Side-chain replacements in an antibody Fv directed at CyaY

The target is the iron-sulfur cluster assembly protein CyaY from an Oceanospirillaceae bacterium: MNEAQYHAQLDELMVELEEILDEAETDLDFVTSGGLMTITCESGVQLIVSRQAPLLQLWLASPAGGMRFVFDNEASVWQQDDEQAASFGAVIGQILAQFAGEELDCMSLDAID

The starting Fv, numbered sequentially along each chain, is: VH: QVQLVQSGAEVKKPGSSVKVSCKASGGTIRNYILSWVRQAPGQGLEWMGWIIPIFGLINYAQKFQGRVIITADESSNTAYMELNSLKSEDTAVYYCAKFGFDIADSNKPFYNEYSAIWGQGTMVTVSS VL: DIVLTQTPLSLPVSLGDQASISCRSSQSLDLLFGGIQLHWYLQKPGQSPKLLIYKASNRASGVPDRFSGSGSGTDFTLKISRVEAEDLGVYFCSQDLFLGPITFGAGTKLELK

Predicted structure:
């Protein structure tokens, strides 16, 4: 994956994520600027979704810690680069359930063309 | 190996401001979650705020919102905390502290990593 | 905000005694990812706090094995199997959720009878 493909994939992922957040029942605010999305829950807890283009990675920072995702070309999904290989959609869905108290279906983030 | 060294003690008049510095060595403040915590004499620990320089993010405790300014200078590897409109109840030791994990330095999972490095503290006395 | 309640506030001991300190959180500190976000510090007279136990039960580097931490959810305990003179001081529990406020317990002073 080259940098242009990287940005194209993340542009689509971020649009889909914004749509999921806009449809949430709880009050989830988000701001996107310069490749960084900050999500603010009703409690005031914040999550960060960040591009790391020099590494071709997607980062999620949360109270659970920092998590790094690489694109799996064969599965067409952003996966953690550790032994668990959990998808971005699965991880952010679980984190939003913990911190926003709402089960959001984030599986569409794992199916970005 | 990571050390945080703070500026020296200060005596201030009510209504003035104080700016405490926190210089890191053995690591890079750009990658830290760097907090300021104060402790009044004989009292517990009170979190004032943190800065995450790599993300350009700052969070202040509600009690200090509008009076505290936290900054970082990556070129000198130094963070600063400025507290304005000082009152006698602001007399305390002020700590900088690096908590948690380093944001930028690892492709490893963060699930079990945690560290806490504290500066030596800076006594600020507010008296007339 | 998450409130941490420590008991007792003062714990008089003789050297060689076993000591036990409790910390209760106003809400669960268990994360699905990132573990339990409860930490213990010792502050000796005239010194900065030092990390003893992180994520409820993990000893920080250089901490003697007479220190142990346990608990989950909202109830946590720090134990010292045999108190030594160097263990005297004030013990704090702390919660540290990423991007949220950090809070501390009021402290437990471990002191000689």

The target site spans a sheet face bearing L36, I48, W59 and A61, the loop from S62 to G65, the following strand with M67 and R68, and a helix carrying Q94, I95, Q98 and F99. All structures and binding effects here come from computation rather than measurement. Each mutant is compared with its parent, the best design up to that point.

(1) Light-chain D30I, L32P and F33K alter CDR-L1. The backbones of D30 and L32 hydrogen-bond to target Q98, L32 touches Q94, and F33 lies against M67, Q94 and I95. The predicted outcome is a less stable complex. No reliable pose emerges. Proline lacks a backbone NH and lysine brings charge to a nonpolar patch, so either may contribute.

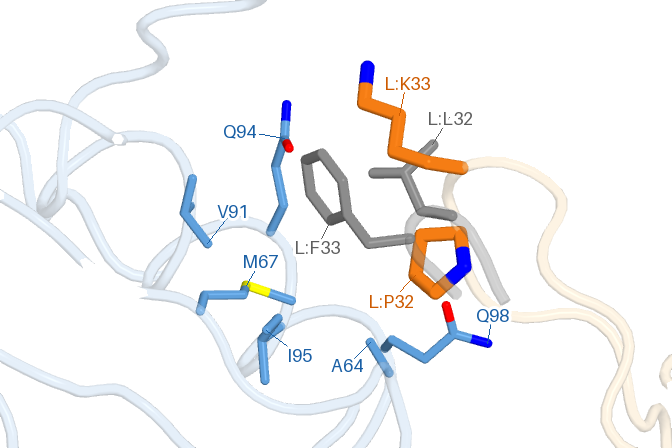
Light-chain F33K and L32P overlaid on the parent's pose near target M67, Q94, I95 and Q98, with old side chains gray, new ones orange and target residues blue. Dashes in these pictures mark polar contacts in a single prediction; the text follows the consensus of the predictions, so the two can differ.

(2) Light-chain L31Y, G34F and L97V change residues that respectively contact target P63, A64, Q98 and F99, graze A64, and rest on P63. With these replacements, predicted affinity falls. The binder cannot be placed with confidence; two added rings may crowd the target loop.

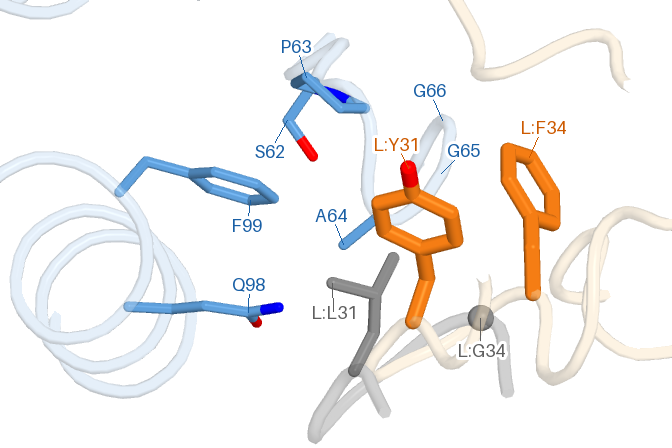
Light-chain L31Y and G34F beside target P63, A64, Q98 and F99.

(3) Heavy-chain F55Y accompanies light-chain L32K and F98L. F55 covers target L36, I48 and A61, L32 meets Q94 and Q98, and F98 follows A61 to P63. Once these are made, the binder is expected to grip more loosely than the parent. Its pose is uncertain, leaving the three effects unresolved.

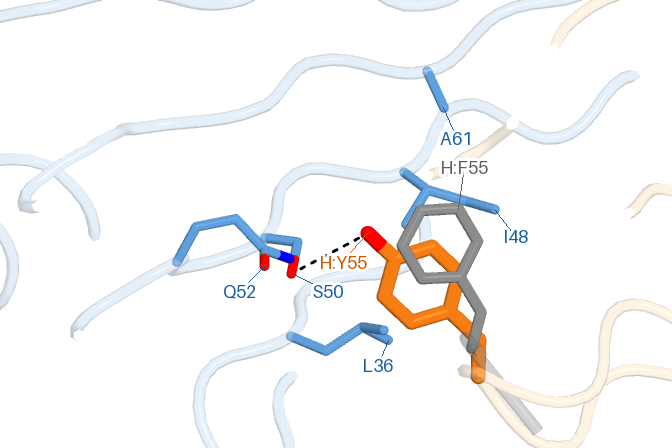
Heavy-chain F55Y near target L36, I48 and A61.

(4) Light-chain L31F and G34L revisit the residues beside target A64, while L99I changes a leucine lying along Q46, L47 and I48. In the prediction, these changes seem to hurt. No dependable pose is found. As in mutant 2, added bulk at positions 31 and 34 is a possible cause, as is isoleucine's branching near the backbone.

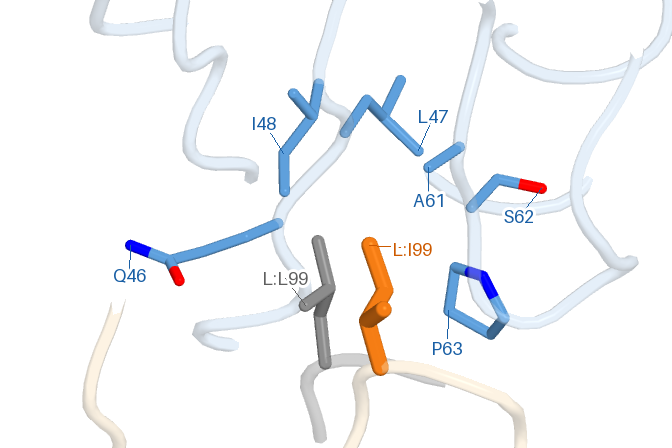
Light-chain L99I near target Q46, L47 and I48.

(5) Heavy-chain I33S and P109Q and light-chain G100T replace residues with no steady hold on the target. Together they make predicted binding much stronger. The new residues make no lasting contacts either, but light-chain F98 gains a backbone-to-backbone hydrogen bond with target P63 and contact with G65, and light-chain L99 reaches A61. Heavy-chain A104 leaves W59, and light-chain L31 leaves P63 and Q98. The benefit is probably indirect, through loop shape. This mutant becomes the parent.

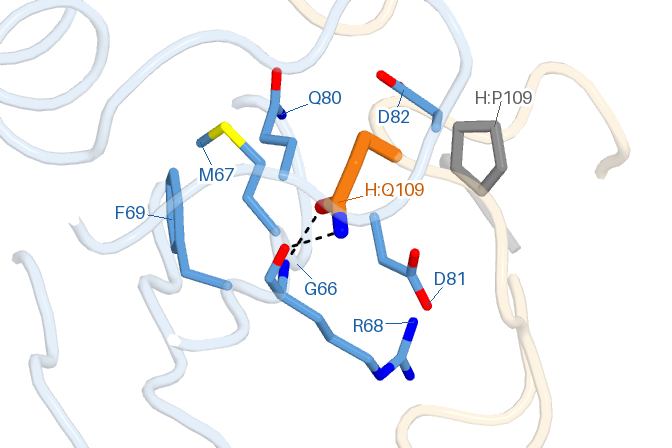
Heavy-chain P109Q near target M67, R68, Q80 and D82.

(6) Heavy-chain F55Y and N107Y replace the ring over target L36, I48 and A61 and an asparagine without steady contacts. Against the parent, this mutant is predicted to bind more weakly. Y55 keeps I48 and A61 but loses L36, Y107 only brushes R68, and CDR-H3 loses more contacts than it gains. The hydroxyl at 55 may suit the nonpolar patch poorly, though it is never tested alone.

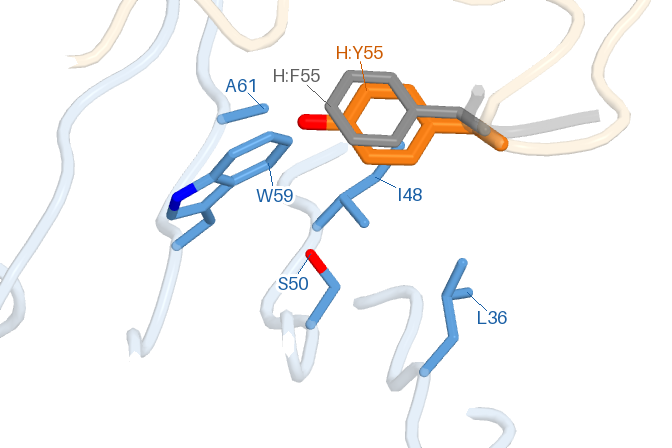
Heavy-chain F55Y against target L36, I48, W59 and A61.

(7) Heavy-chain L57K and light-chain F98L replace a leucine touching target I48 and the ring along S62, P63 and G65. The computed outcome is a more stable complex. K57 retains I48 and hydrogen-bonds to T38, plausibly because lysine combines a nonpolar stem with a polar tip. L98 contacts A61 and G65 but gives up the backbone bond to P63. Both replacements are carried forward, with the credit undivided.

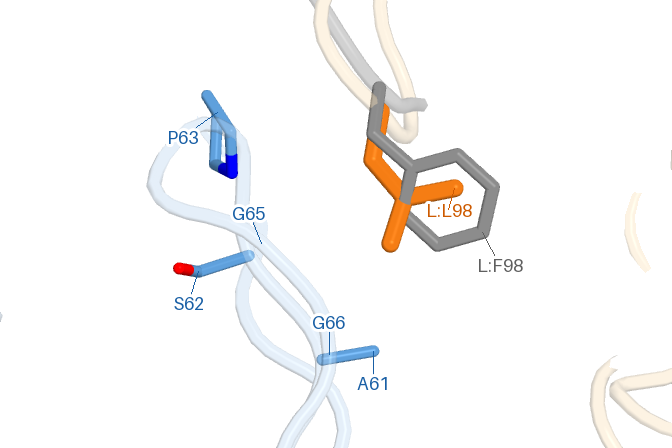
Light-chain F98L beside target A61, S62, P63 and G65.

(8) Heavy-chain I103Y changes a residue against target W59, and light-chain L98F restores the ring where leucine meets A61 and G65. Through these replacements, predicted affinity falls sharply. Y103 still touches W59 and F98 spans A61 to P63, but light-chain L32, L99 and T100 lose I95, A61 and P63, respectively. The larger side chains may displace their neighbors.

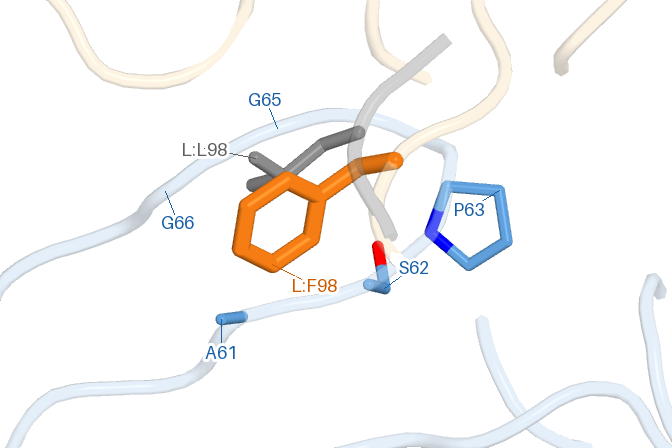
Light-chain L98F beside target A61, S62, P63 and G65.

(9) Heavy-chain S106T joins light-chain F33R and L99I. S106 skims target L55, Q57 and R68, F33 sits against M67, V91 and I95, and L99 covers I48 and A61. So modified, the binder is expected to grip far more loosely than the parent. No trustworthy pose results. As in mutant 1, a positive charge at 33 faces a hydrophobic patch, a likely liability, although L99I also recurs from mutant 4.

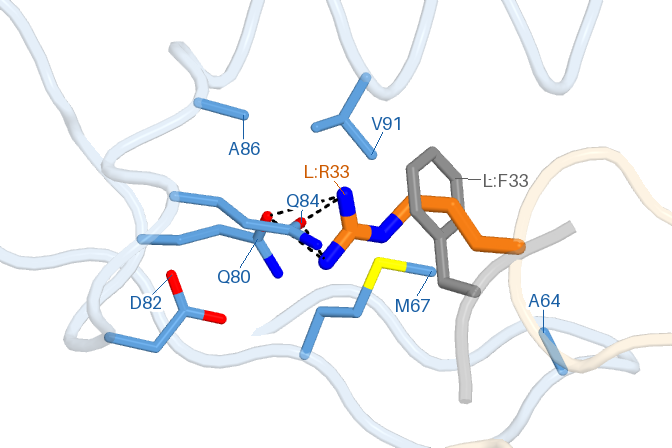
Light-chain F33R near target A64, M67, D82 and V91.

(10) Heavy-chain F101D and light-chain G35N replace residues with no steady target contact in the parent. In the prediction, the pair seems to help greatly. N35 hydrogen-bonds to the backbone of target A64, while light-chain L31 and L32 gain contact with F99 and Q98. The short amide may anchor CDR-L1, but D101, still without steady contact, could act indirectly. This mutant becomes the parent.

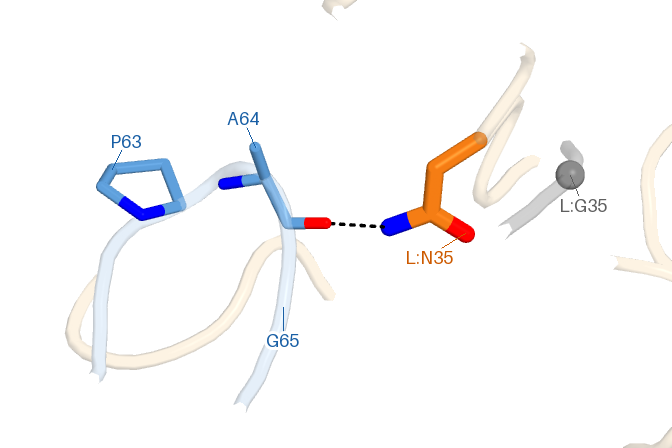
Light-chain G35N beside target P63, A64 and G65.

(11) Heavy-chain S106D and light-chain L31Q change a serine grazing target R68 and a leucine against P63 and F99. They make predicted binding essentially no different. D106 remains marginal to R68 despite the opposite charge. Q31 touches A64 and hydrogen-bonds to Q98, while light-chain F33 loses A64 and I95. Gains and losses may cancel, and the parent is kept.

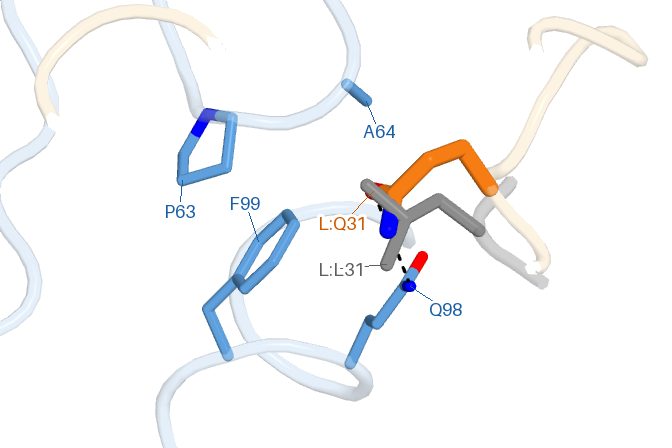
Light-chain L31Q among target P63, A64, Q98 and F99.

(12) Heavy-chain F55Q and D105V come with light-chain N35E. F55 now covers target L36, I48, S50, W59 and A61, D105 lightly touches R68, and N35 bonds to the A64 backbone. Relative to the parent, the mutant is predicted to bind far more weakly. Its placement is unresolved. Glutamine probably cannot match the ring's broad nonpolar surface, and glutamate cannot donate a hydrogen bond as asparagine can.

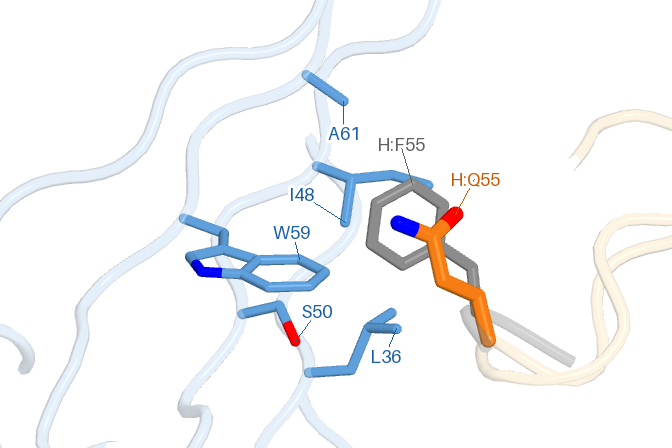
Heavy-chain F55Q overlaid on the parent's pose near target L36, I48, S50, W59 and A61.

(13) Heavy-chain Q109Y accompanies light-chain L31V and L32Y. Q109 skirts target G66, M67, Q80 and D82, L31 contacts P63 and F99, and L32 meets Q94, I95 and Q98. The computed outcome is a complex of about unchanged stability. Y109 just reaches D82, V31 touches A64 and F99, and Y32 keeps Q94, I95 and the backbone bond to Q98. That bond needs no particular side chain, which may explain the tolerance. The parent stays.

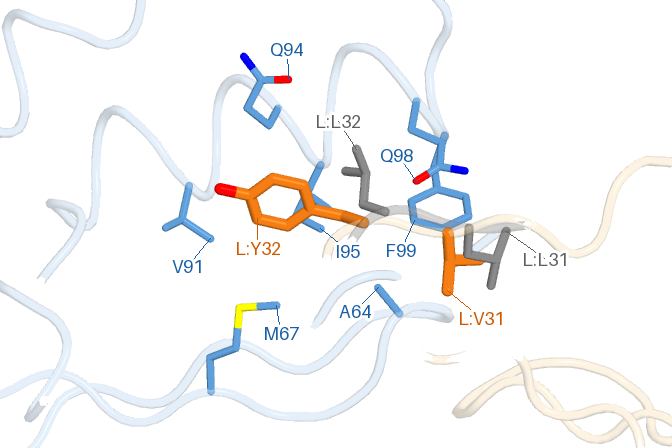
Light-chain L32Y and L31V near target A64, Q94, I95, Q98 and F99.

(14) Heavy-chain A104F and light-chain L99S replace an alanine that touches target W59 and bonds through its backbone to R68, and the leucine over I48 and A61. With this pair, predicted affinity drops steeply. No credible pose remains. The ring may not fit beside W59, and serine would cover little of the hydrophobic sheet.

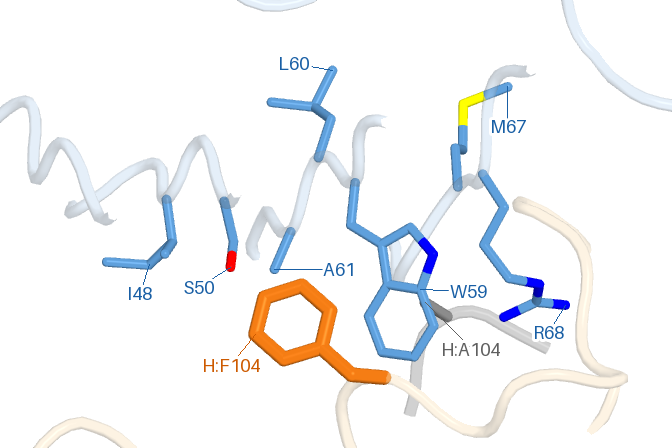
Heavy-chain A104F near target W59, A61, M67 and R68.

The best design is mutant 10, predicted to bind far better than the start and with a confidently modelled interface. It carries heavy-chain I33S, L57K, F101D and P109Q and light-chain G35N, F98L and G100T: VH: QVQLVQSGAEVKKPGSSVKVSCKASGGTIRNYSLSWVRQAPGQGLEWMGWIIPIFGKINYAQKFQGRVIITADESSNTAYMELNSLKSEDTAVYYCAKFGDDIADSNKQFYNEYSAIWGQGTMVTVSS VL: DIVLTQTPLSLPVSLGDQASISCRSSQSLDLLFGNIQLHWYLQKPGQSPKLLIYKASNRASGVPDRFSGSGSGTDFTLKISRVEAEDLGVYFCSQDLLLTPITFGAGTKLELK

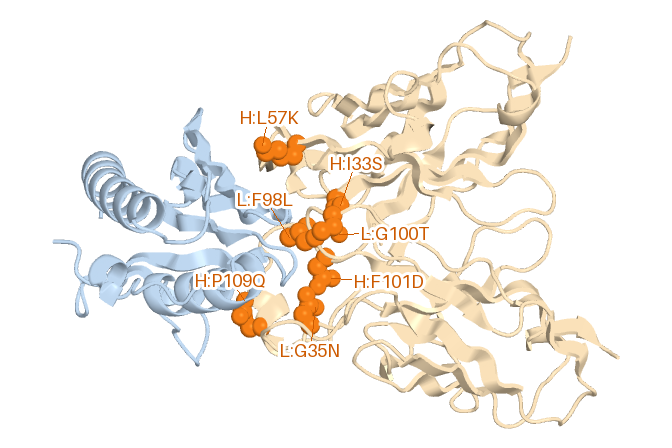
The final complex, with the target pale blue, the binder pale orange and side chains that differ from the start as orange spheres.

The predictions favor nonpolar cover for two target patches. On the sheet around I48, W59 and A61, this comes from phenylalanine at heavy-chain 55, leucine at light-chain 99 and a small alanine at heavy-chain 104. Against M67 and I95, it comes from phenylalanine at light-chain 33. Favored polar contacts run from heavy-chain K57 to target T38, from light-chain N35 to the A64 backbone, and from the backbones of light-chain 32 and heavy-chain 104 to Q98 and R68. Light-chain L97, L98 and T100 line the target loop, while light-chain 31 and 32 allow some variation.

Because replacements always come in groups, the cautions are inferences. The predictions disfavor positive charge at light-chain 33, polar groups at heavy-chain 55, isoleucine or serine at light-chain 99, bulk at light-chain 31 and 34 together, and rings at heavy-chain 103 or 104. Positions without steady target contact deserve attention, since both large predicted gains begin there.